# Notebook: antibody Fv mutants against a ParE-like toxin domain

Target, the ParE-like toxin domain-containing protein from Xenorhabdus: MMICHSRTPEKIMSKAKMQLNRFKQGERISRKVKCTGKQKGAYSTLKINVGAFWRLLSRDAGKNWELMTHERYNKEILK

Starting antibody Fv: VH: EVQLVQSGPELKKPGASVKVSCKASGYTFTNSLMNWVRQAPGQGLEWMGWINPDTGEPTYADDFKGRFVFSLDTSVSTAYLQISSLKAEDTAVYYCERDDESSNWGQGTLVTVSS VL: DIQVTQSPSSLSASVGDRVTITCITSTDVDYYLNWYQQKPGKVPKLLISGYHRLQPGVPSRFSGSGSGTDFTLTISSLQPEDVATYYCLQDGSTPETFGQGTKVEIK

Predicted starting complex, target first:
Amino acid sequence: MMICHSRTPEKIMSKAKMQLNRFKQGERISRKVKCTGKQKGAYSTLKINVGAFWRLLSRDAGKNWELMTHERYNKEILK
Amino acid sequence: EVQLVQSGPELKKPGASVKVSCKASGYTFTNSLMNWVRQAPGQGLEWMGWINPDTGEPTYADDFKGRFVFSLDTSVSTAYLQISSLKAEDTAVYYCERDDESSNWGQGTLVTVSS
Amino acid sequence: DIQVTQSPSSLSASVGDRVTITCITSTDVDYYLNWYQQKPGKVPKLLISGYHRLQPGVPSRFSGSGSGTDFTLTISSLQPEDVATYYCLQDGSTPETFGQGTKVEIK
């Protein structure tokens, strides 16, 4: 499942869906992410790149994904 | 090595149809959008749209909604552009282009529409 | 649809000259502007993506700048092999839009 903000370009939406389909098919395109200041539950955080400027972030081991700019992603992983 | 190999030049009469092929190799075909770009003789580049090879869904620029149809055969990693009811102003080189950070172009297919 | 106005439409310069090509978009395209080079009789080649990211193998005399609506391609020292038509492309909004092109020639 993927959520996104209303300002996402149509091309980026299409690319994000392609990346999630690859992930669902078992391709190793995700990376484990260490969130600063979290001890419990942090083991489940994954990212997928969507081009140079967008990221998909999951906080539940790939069950739900949020599409965001790389700037927002960098802020989110500091929480 | 990524390659996009397009079908050869076409000479058509007005009212006919043409189908241009673009065979991809060197990457997983369903991982990149495929753009189509037109260049009329002596003119600039014109974005026609893309097709999503993962879903089969095309997106067209306004000027290309109607007579222009994008399609795929994923079993042979090939994208197609079909143009129906050809007009003289359809005379152009048609390119396929892999939408990727490295950007890969087919060699172009000249379609000439002449009485 | 986003209009992309490229200027100049053509230019003629000497080897070693600094060349500047401008693209202006009708709406903010953020950083989604790309530059292509097409040499006579050749297919287009991506030079710069994301308004400033130089593609591998592209000479460092090429650079891109700007953001939002105003973008510039610069060739710091024009070389004979740079004779080409240059196009910008916005891909921040659908439909994507090419500029009309700038033909660069050597005097």

Everything here, structures and rankings alike, was computed by a model that scores interfaces; no binding was measured.

## 1. H:W50Y + L:D91N + L:G92N

This mutant, with H: for the heavy chain, L: for the light and residues counted sequentially along each, ranked lower than the incumbent, here the starting design, which was kept. In the incumbent, H:Trp50 in CDR-H2 lay against target Glu10 and Lys11, L:Asp91 in CDR-L3 formed a salt bridge with target Lys11, and neighboring L:Gly92 made only slight contact with target Pro9. The mutant's pose was too uncertain to show what replaced these contacts. One plausible cost was the negative charge lost when Asp91 became Asn, though the three mutations were not separated.

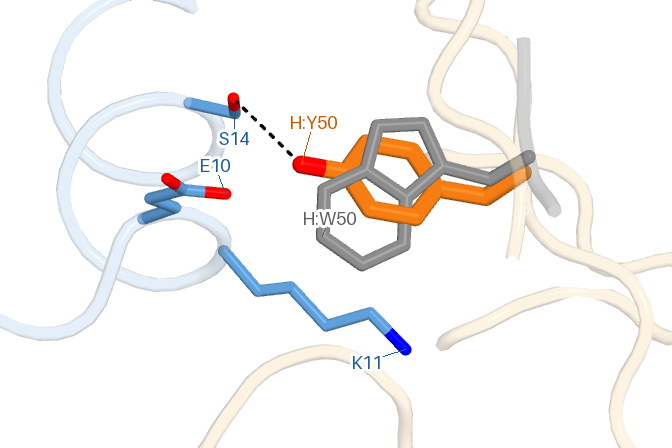
Close-up of H:W50Y, old side chain gray and new one orange, with target Glu10, Lys11 and Ser14 in blue. Each close-up shows one of several predicted models, with close polar atoms joined by dashes; the description keeps to bonds found in a majority of the models.

## 2. H:N31H + L:G92R

Together these two mutations were predicted to be beneficial, and the mutant became the incumbent. In CDR-H1, H:His31 stayed against target Arg22, just as Asn31 had. The clearer change was in CDR-L3: Gly92 had scarcely met target Pro9, whereas L:Arg92 packed on it and its side chain hydrogen-bonded to the backbone of target Arg7. Probably the long, polar Arg found partners that glycine, with no side chain, could not, but His31 may have contributed.

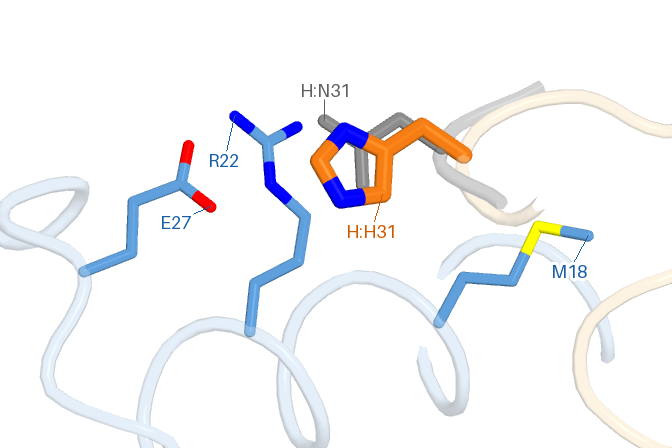
Close-up of H:N31H, with target Met18, Arg22 and Glu27 drawn.

## 3. H:N52Y + H:D99E + L:Y31T

The mutant ranked far lower, so the incumbent stayed. Before the change, H:Asn52 in CDR-H2 packed on target Met18, H:Asp99 in CDR-H3 formed salt bridges with target Lys11 and Lys15, and L:Tyr31 in CDR-L1 rested on target Phe53. No trustworthy pose came back, so the new contacts are unknown. Glu99 kept the negative charge; Thr31 gave up an aromatic ring that had faced another, which may have been part of the damage.

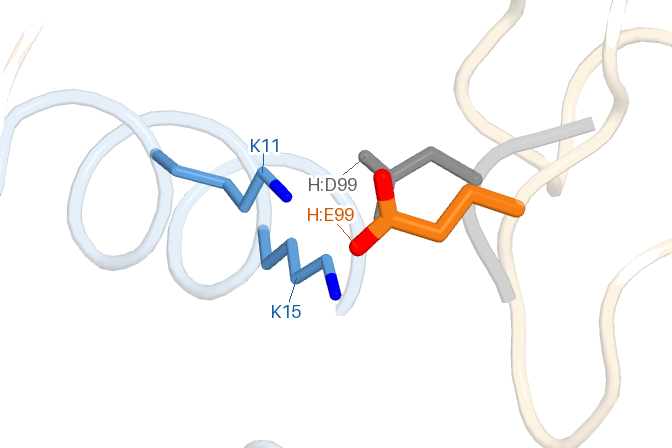
Close-up of H:D99E laid onto the earlier design's pose, with target Lys11 and Lys15 drawn.

## 4. H:N52L + H:E101R + L:Y32R

This combination was predicted to be strongly deleterious, and the incumbent was retained. H:Asn52 had packed on target Met18, the side chain of H:Glu101 in CDR-H3 had hydrogen-bonded to the backbone of target Ala52, and L:Tyr32 in CDR-L1 had hydrogen-bonded to target Trp54. The model could not place the mutant reliably. Arg32 put a positive charge beside Trp54 and close to target Lys11, a likely poor match, but its share of the loss cannot be isolated.

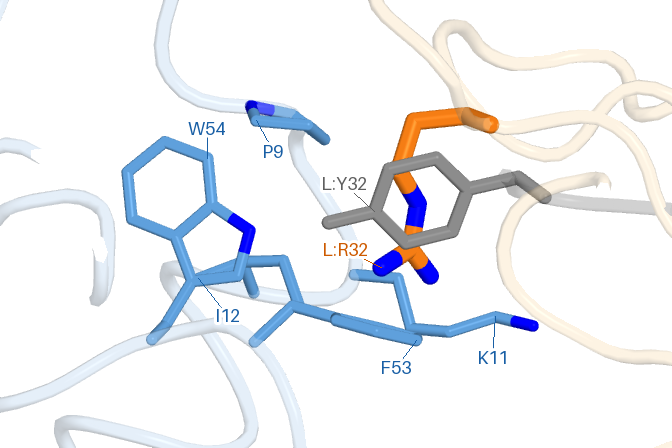
Close-up of L:Y32R, with target Pro9, Lys11, Ile12, Phe53 and Trp54 drawn.

## 5. H:S32D + H:D99L + H:E101S

Ranked against the incumbent, this mutant came out lower and was not carried forward. Here the contacts could be read. H:Leu99 still packed on target Lys11, but the salt bridges to Lys11 and Lys15 were gone. H:Ser101 held no lasting contact with the target, so the bond to the backbone of Ala52 was lost too. In CDR-H1, H:Asp32 made only slight contact with Lys15 and Met18, while H:His31 gained a hydrogen bond to Arg22. The likeliest reason is that a nonpolar Leu could not answer two lysines as a charged Asp does.

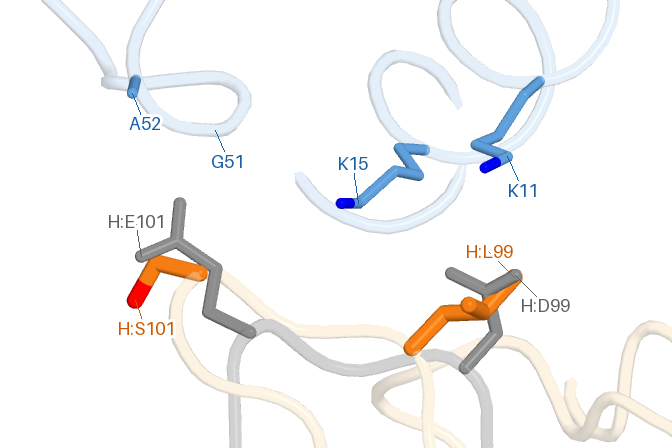
Close-up of H:D99L and H:E101S, with target Lys11, Lys15, Gly51 and Ala52 drawn.

## 6. H:D99E + L:R92D + L:E96D

The three mutations together were predicted to be severely damaging, leaving the incumbent in place. H:Asp99 had bridged target Lys11 and Lys15, L:Arg92 had held Pro9 and the backbone of Arg7, and L:Glu96 in CDR-L3 had formed a salt bridge with Lys11. With no dependable pose, the fate of each contact is unknown. Asp92 was shorter than Arg and opposite in charge, so it probably could not replace Arg92's contacts. Since Glu99 and Asp96 both stayed acidic, lost charge at those two positions is not the explanation.

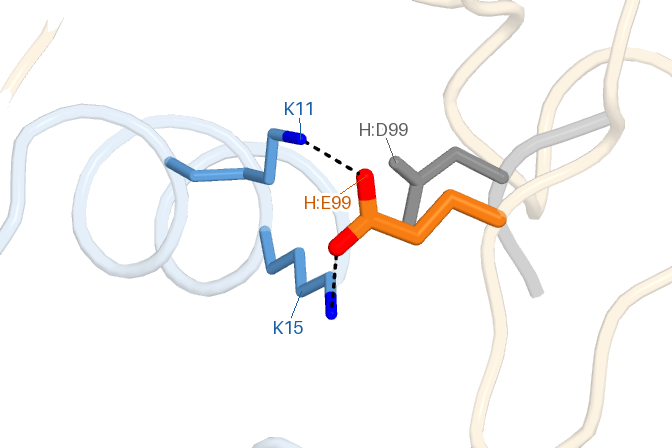
Close-up of H:D99E, with target Lys11 and Lys15 drawn.

## 7. H:P53I + L:Y31M + L:T94V

This mutant ranked lower, and the incumbent was kept. H:Pro53 in CDR-H2 had only brushed target Met18; Ile53 made no stable contact. L:Met31 still packed on Phe53. L:Val94 in CDR-L3 still lay against Glu10 but lost the hydrogen bond Thr94 had made there, as expected of a nonpolar side chain. Contacts also thinned elsewhere: H:Leu33 left Ser14, H:Trp50 left Glu10 and H:Asp54 left Met18. The lost hydrogen bond may explain part of the drop; the wider losses cannot be assigned to one mutation.

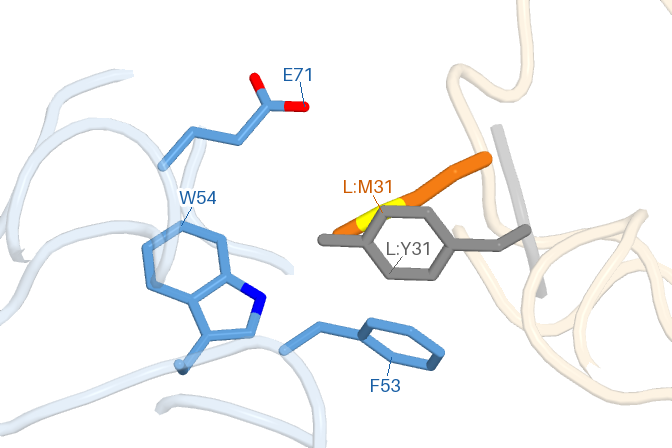
Close-up of L:Y31M, with target Phe53, Trp54 and Glu71 drawn.

## 8. H:L33M + H:D99W

The pair ranked far lower than the incumbent, which stayed. H:Leu33 in CDR-H1 had packed on target Ser14 and Met18, while H:Asp99 had paired with Lys11 and Lys15. No believable pose emerged. Trp99 replaced a small acid with a large uncharged ring, so losing the charge opposite two lysines is a reasonable suspicion, though Met33 was changed at the same time.

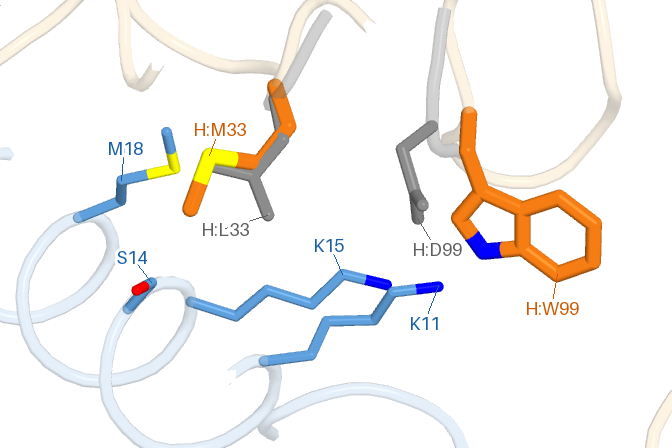
Close-up of H:D99W and H:L33M laid onto the earlier design's pose, with target Lys11, Ser14, Lys15 and Met18 drawn.

## 9. H:S32N + H:D54E + L:Y31F

These mutations were jointly predicted to be advantageous, and the mutant became the incumbent. H:Glu54 in CDR-H2 kept Asp54's hydrogen bond to target Asn21 and its packing on Met18, and now packed on Asn21 as well. L:Phe31 kept its ring on Phe53, H:Asn32 still only grazed Met18, and L:Arg53 in CDR-L2 gained contact with Ala52. Glu's extra length may account for the fuller contact with Asn21, but the gain belongs to the trio.

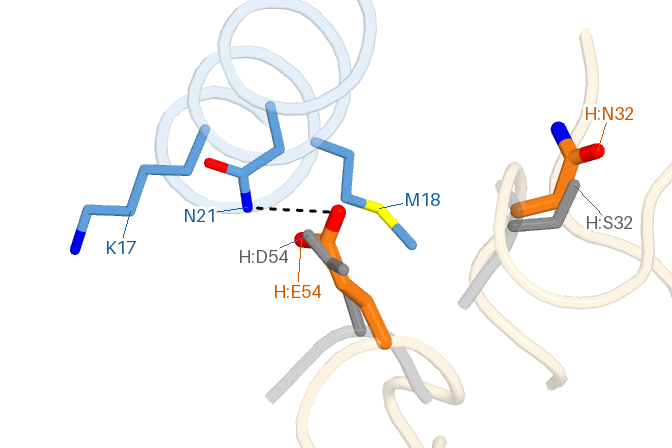
Close-up of H:D54E and H:S32N, with target Lys17, Met18 and Asn21 drawn.

## 10. H:T30I + H:N52D + L:D91I

The result was a lower rank, and the incumbent stood. H:Ile30 and H:Asp52 touched target Met18 as lightly as Thr30 and Asn52 had. L:Asp91, however, had packed on Lys11 and formed a salt bridge with it, whereas Ile91 settled against nothing. H:Asn35 gained a hydrogen bond to Lys11, evidently not enough to compensate. An uncharged Ile cannot pair with a lysine, which probably contributed.

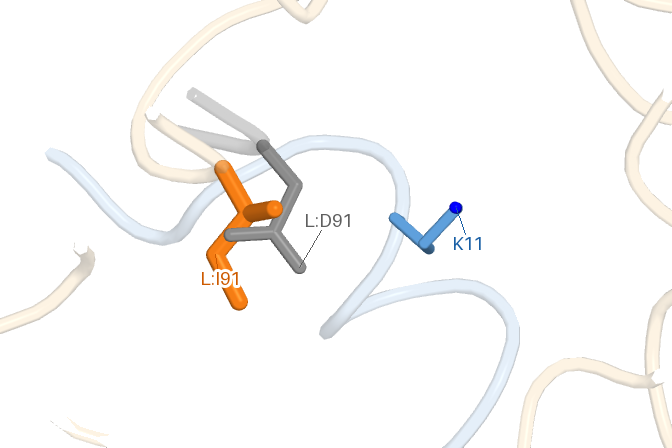
Close-up of L:D91I, with target Lys11 drawn.

## 11. H:N52T + H:D99S + L:Y32K

This mutant was predicted to be far worse than the incumbent, which remained. H:Asn52 had only touched Met18, but H:Asp99 had held Lys11 and Lys15, and L:Tyr32 had packed on Pro9 and Trp54 with a hydrogen bond to Trp54. The pose was again unreliable. Ser99 removed a negative charge facing lysines and Lys32 added a positive one nearby; either could have hurt, and the trial does not separate them.

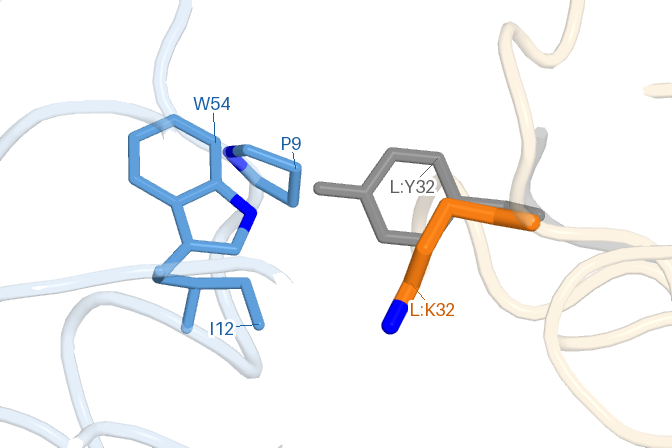
Close-up of L:Y32K laid onto the earlier design's pose, with target Pro9, Ile12 and Trp54 drawn.

## 12. H:T59S + H:E101H + L:R53G

Ranking far lower, this mutant left the incumbent unchanged. H:Thr59 in CDR-H2 had just reached target Glu10. H:Glu101 had packed on Gly51 and Ala52 and bonded to Ala52's backbone, and L:Arg53 had covered Ala52 and Phe53. The mutant's contacts could not be trusted. Gly53 has no side chain to cover that loop, a probable but unisolated loss.

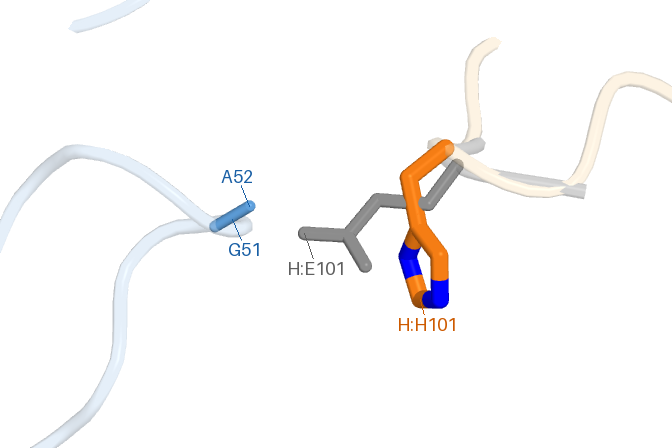
Close-up of H:E101H laid onto the earlier design's pose, with target Gly51 and Ala52 drawn.

## 13. H:L33I + L:G50K

Both mutations together were predicted to be highly deleterious, and the incumbent was kept. H:Leu33 had packed on target Lys11, Ser14 and Met18; L:Gly50 in CDR-L2 had lightly touched Phe53. No secure pose was available. Ile has Leu's size and polarity but a different shape, while Lys50 brought bulk and charge to a spot that had held neither. The latter may have been the harder change to absorb, though the contacts cannot confirm it.

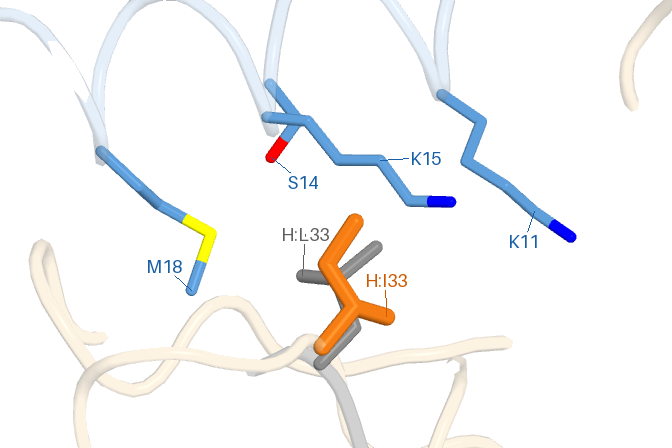
Close-up of H:L33I, with target Lys11, Ser14, Lys15 and Met18 drawn.

## 14. H:T59H + H:E101Q + L:Y32M

The mutant ranked higher and became the incumbent. L:Met32 gave up Tyr32's hydrogen bond to target Trp54 but packed on Pro9, Ile12 and Trp54. H:Gln101 kept its packing on Gly51 and Ala52 without the backbone bond, and H:His59 barely met Glu10. Around them, H:Leu33 reached Lys15, H:Asn35 hydrogen-bonded to Lys11 and L:Phe31 reached Trp54, while H:Pro53 left Met18 and L:Asp91 lost its salt bridge with Lys11. Nonpolar Met probably suited the greasy Pro9, Ile12 and Trp54 patch, but the three mutations share the credit.

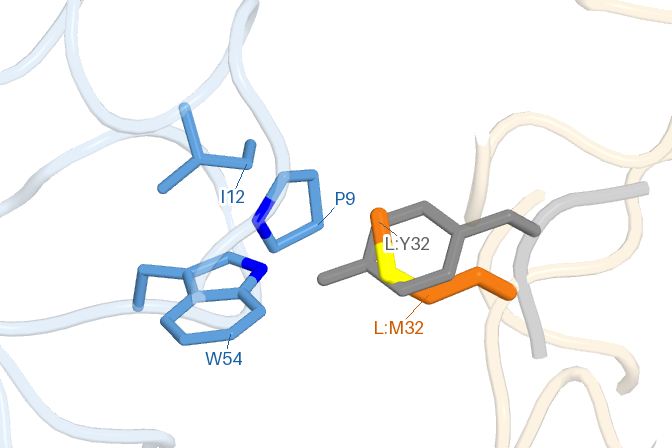
Close-up of L:Y32M, with target Pro9, Ile12 and Trp54 drawn.

## 15. H:E54Q + H:Q101S + L:S49I

Taken together, these changes were predicted to be neutral, so the incumbent was retained. H:Gln54 kept the hydrogen bond to target Asn21 and the packing on Met18, adding a side-chain bond to Met18's backbone. H:Ser101 only grazed Ala52, where Gln101 had packed on it and Gly51. In the light-chain framework, L:Ile49 lay on Phe53 as Ser49 had. H:Pro53 regained Met18, while L:Arg53 lost Ala52. Small gains and losses may simply have balanced.

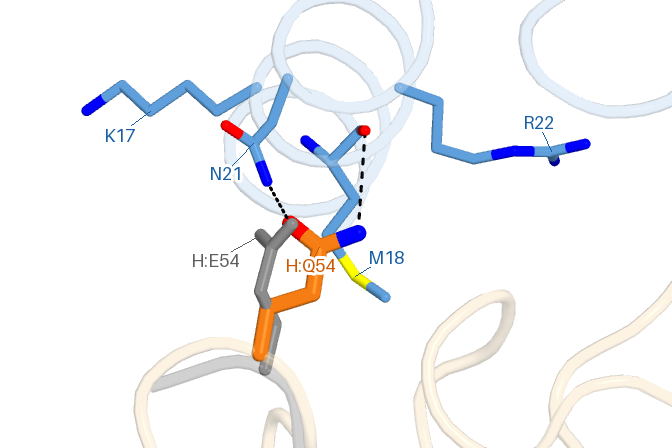
Close-up of H:E54Q, with target Lys17, Met18, Asn21 and Arg22 drawn.

## 16. L:G50P + L:D91E + L:E96D

This mutant was ranked far lower, and the incumbent held. Several local contacts looked sound: L:Pro50 packed on target Ala52 and Phe53, L:Glu91 on Phe53, and L:Asp96 kept the salt bridge with Lys11. L:Met32 also reached Phe53, and H:Asn52 hydrogen-bonded to Ser14. But L:Phe31 lost Phe53, Trp54 and Thr69, and L:Asp30 came near Glu71, which carries the same charge. Losing Phe31's aromatic contacts is the likeliest cause, though which mutation displaced it is unclear.

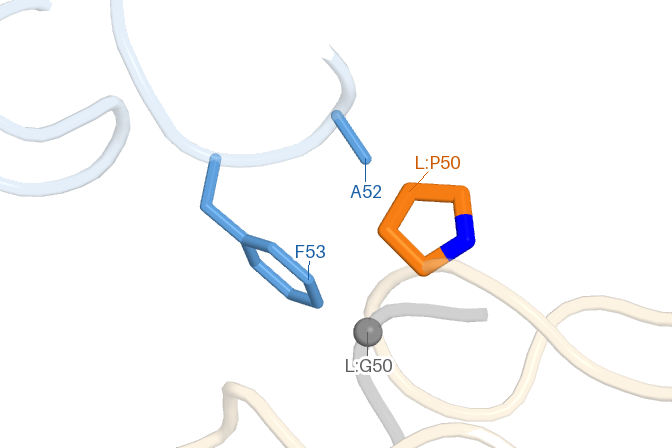
Close-up of L:G50P, the old binder laid onto the new pose, with target Ala52 and Phe53 drawn.

## The overall best

The mutant from trial 14 finished as the best design, ranking far higher than the starting antibody: VH: EVQLVQSGPELKKPGASVKVSCKASGYTFTHNLMNWVRQAPGQGLEWMGWINPETGEPHYADDFKGRFVFSLDTSVSTAYLQISSLKAEDTAVYYCERDDQSSNWGQGTLVTVSS VL: DIQVTQSPSSLSASVGDRVTITCITSTDVDFMLNWYQQKPGKVPKLLISGYHRLQPGVPSRFSGSGSGTDFTLTISSLQPEDVATYYCLQDRSTPETFGQGTKVEIK

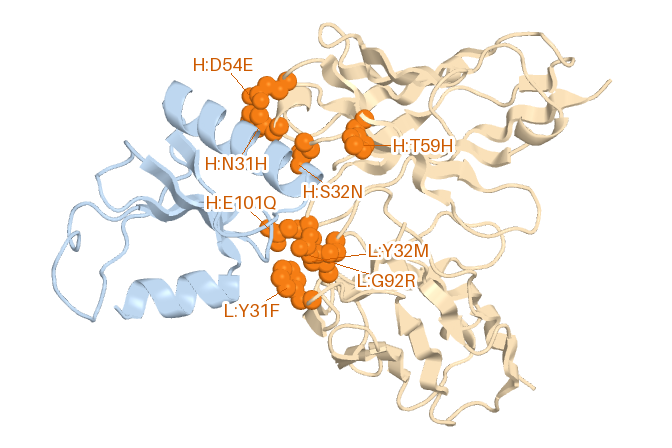
The whole final complex, target pale blue and binder pale orange, with side chains that differ from the start shown as orange spheres.

## What this target wants from a binder

The predictions favor acids facing target Lys11 and Lys15. H:Asp99 is the firmest case: Glu, Leu, Trp and Ser all appeared there only in lower-ranked mutants, so both charge and size seem to matter, although every test included other mutations. L:Glu96 also pairs with Lys11, and the shorter Asp never appeared in a better mutant. L:Asp91 is less certain, since its replacements all ranked lower in combination, yet the best design no longer uses its salt bridge.

Around Pro9, Ile12, Phe53 and Trp54, the predictions favor nonpolar or aromatic side chains: Phe at L:31 and Met at L:32. Arg or Lys at L:32 is best avoided, as is Thr at L:31. L:Arg92 suits the edge formed by Pro9 and the backbone of Arg7. At L:50, small Gly looks safest, since Lys and Pro both came with large losses.

On the heavy chain, Leu at H:33 is favored over Met or Ile, and Trp at H:50 is worth keeping, though it was tested only once. H:54 should carry a side chain able to hydrogen-bond with Asn21; Glu served well and Gln looked similar. H:101 needs a polar side chain beside Gly51 and Ala52, with Gln in the best design and Arg and His both in much weaker ones. Because mutations were always tested in groups, these are leanings rather than rules.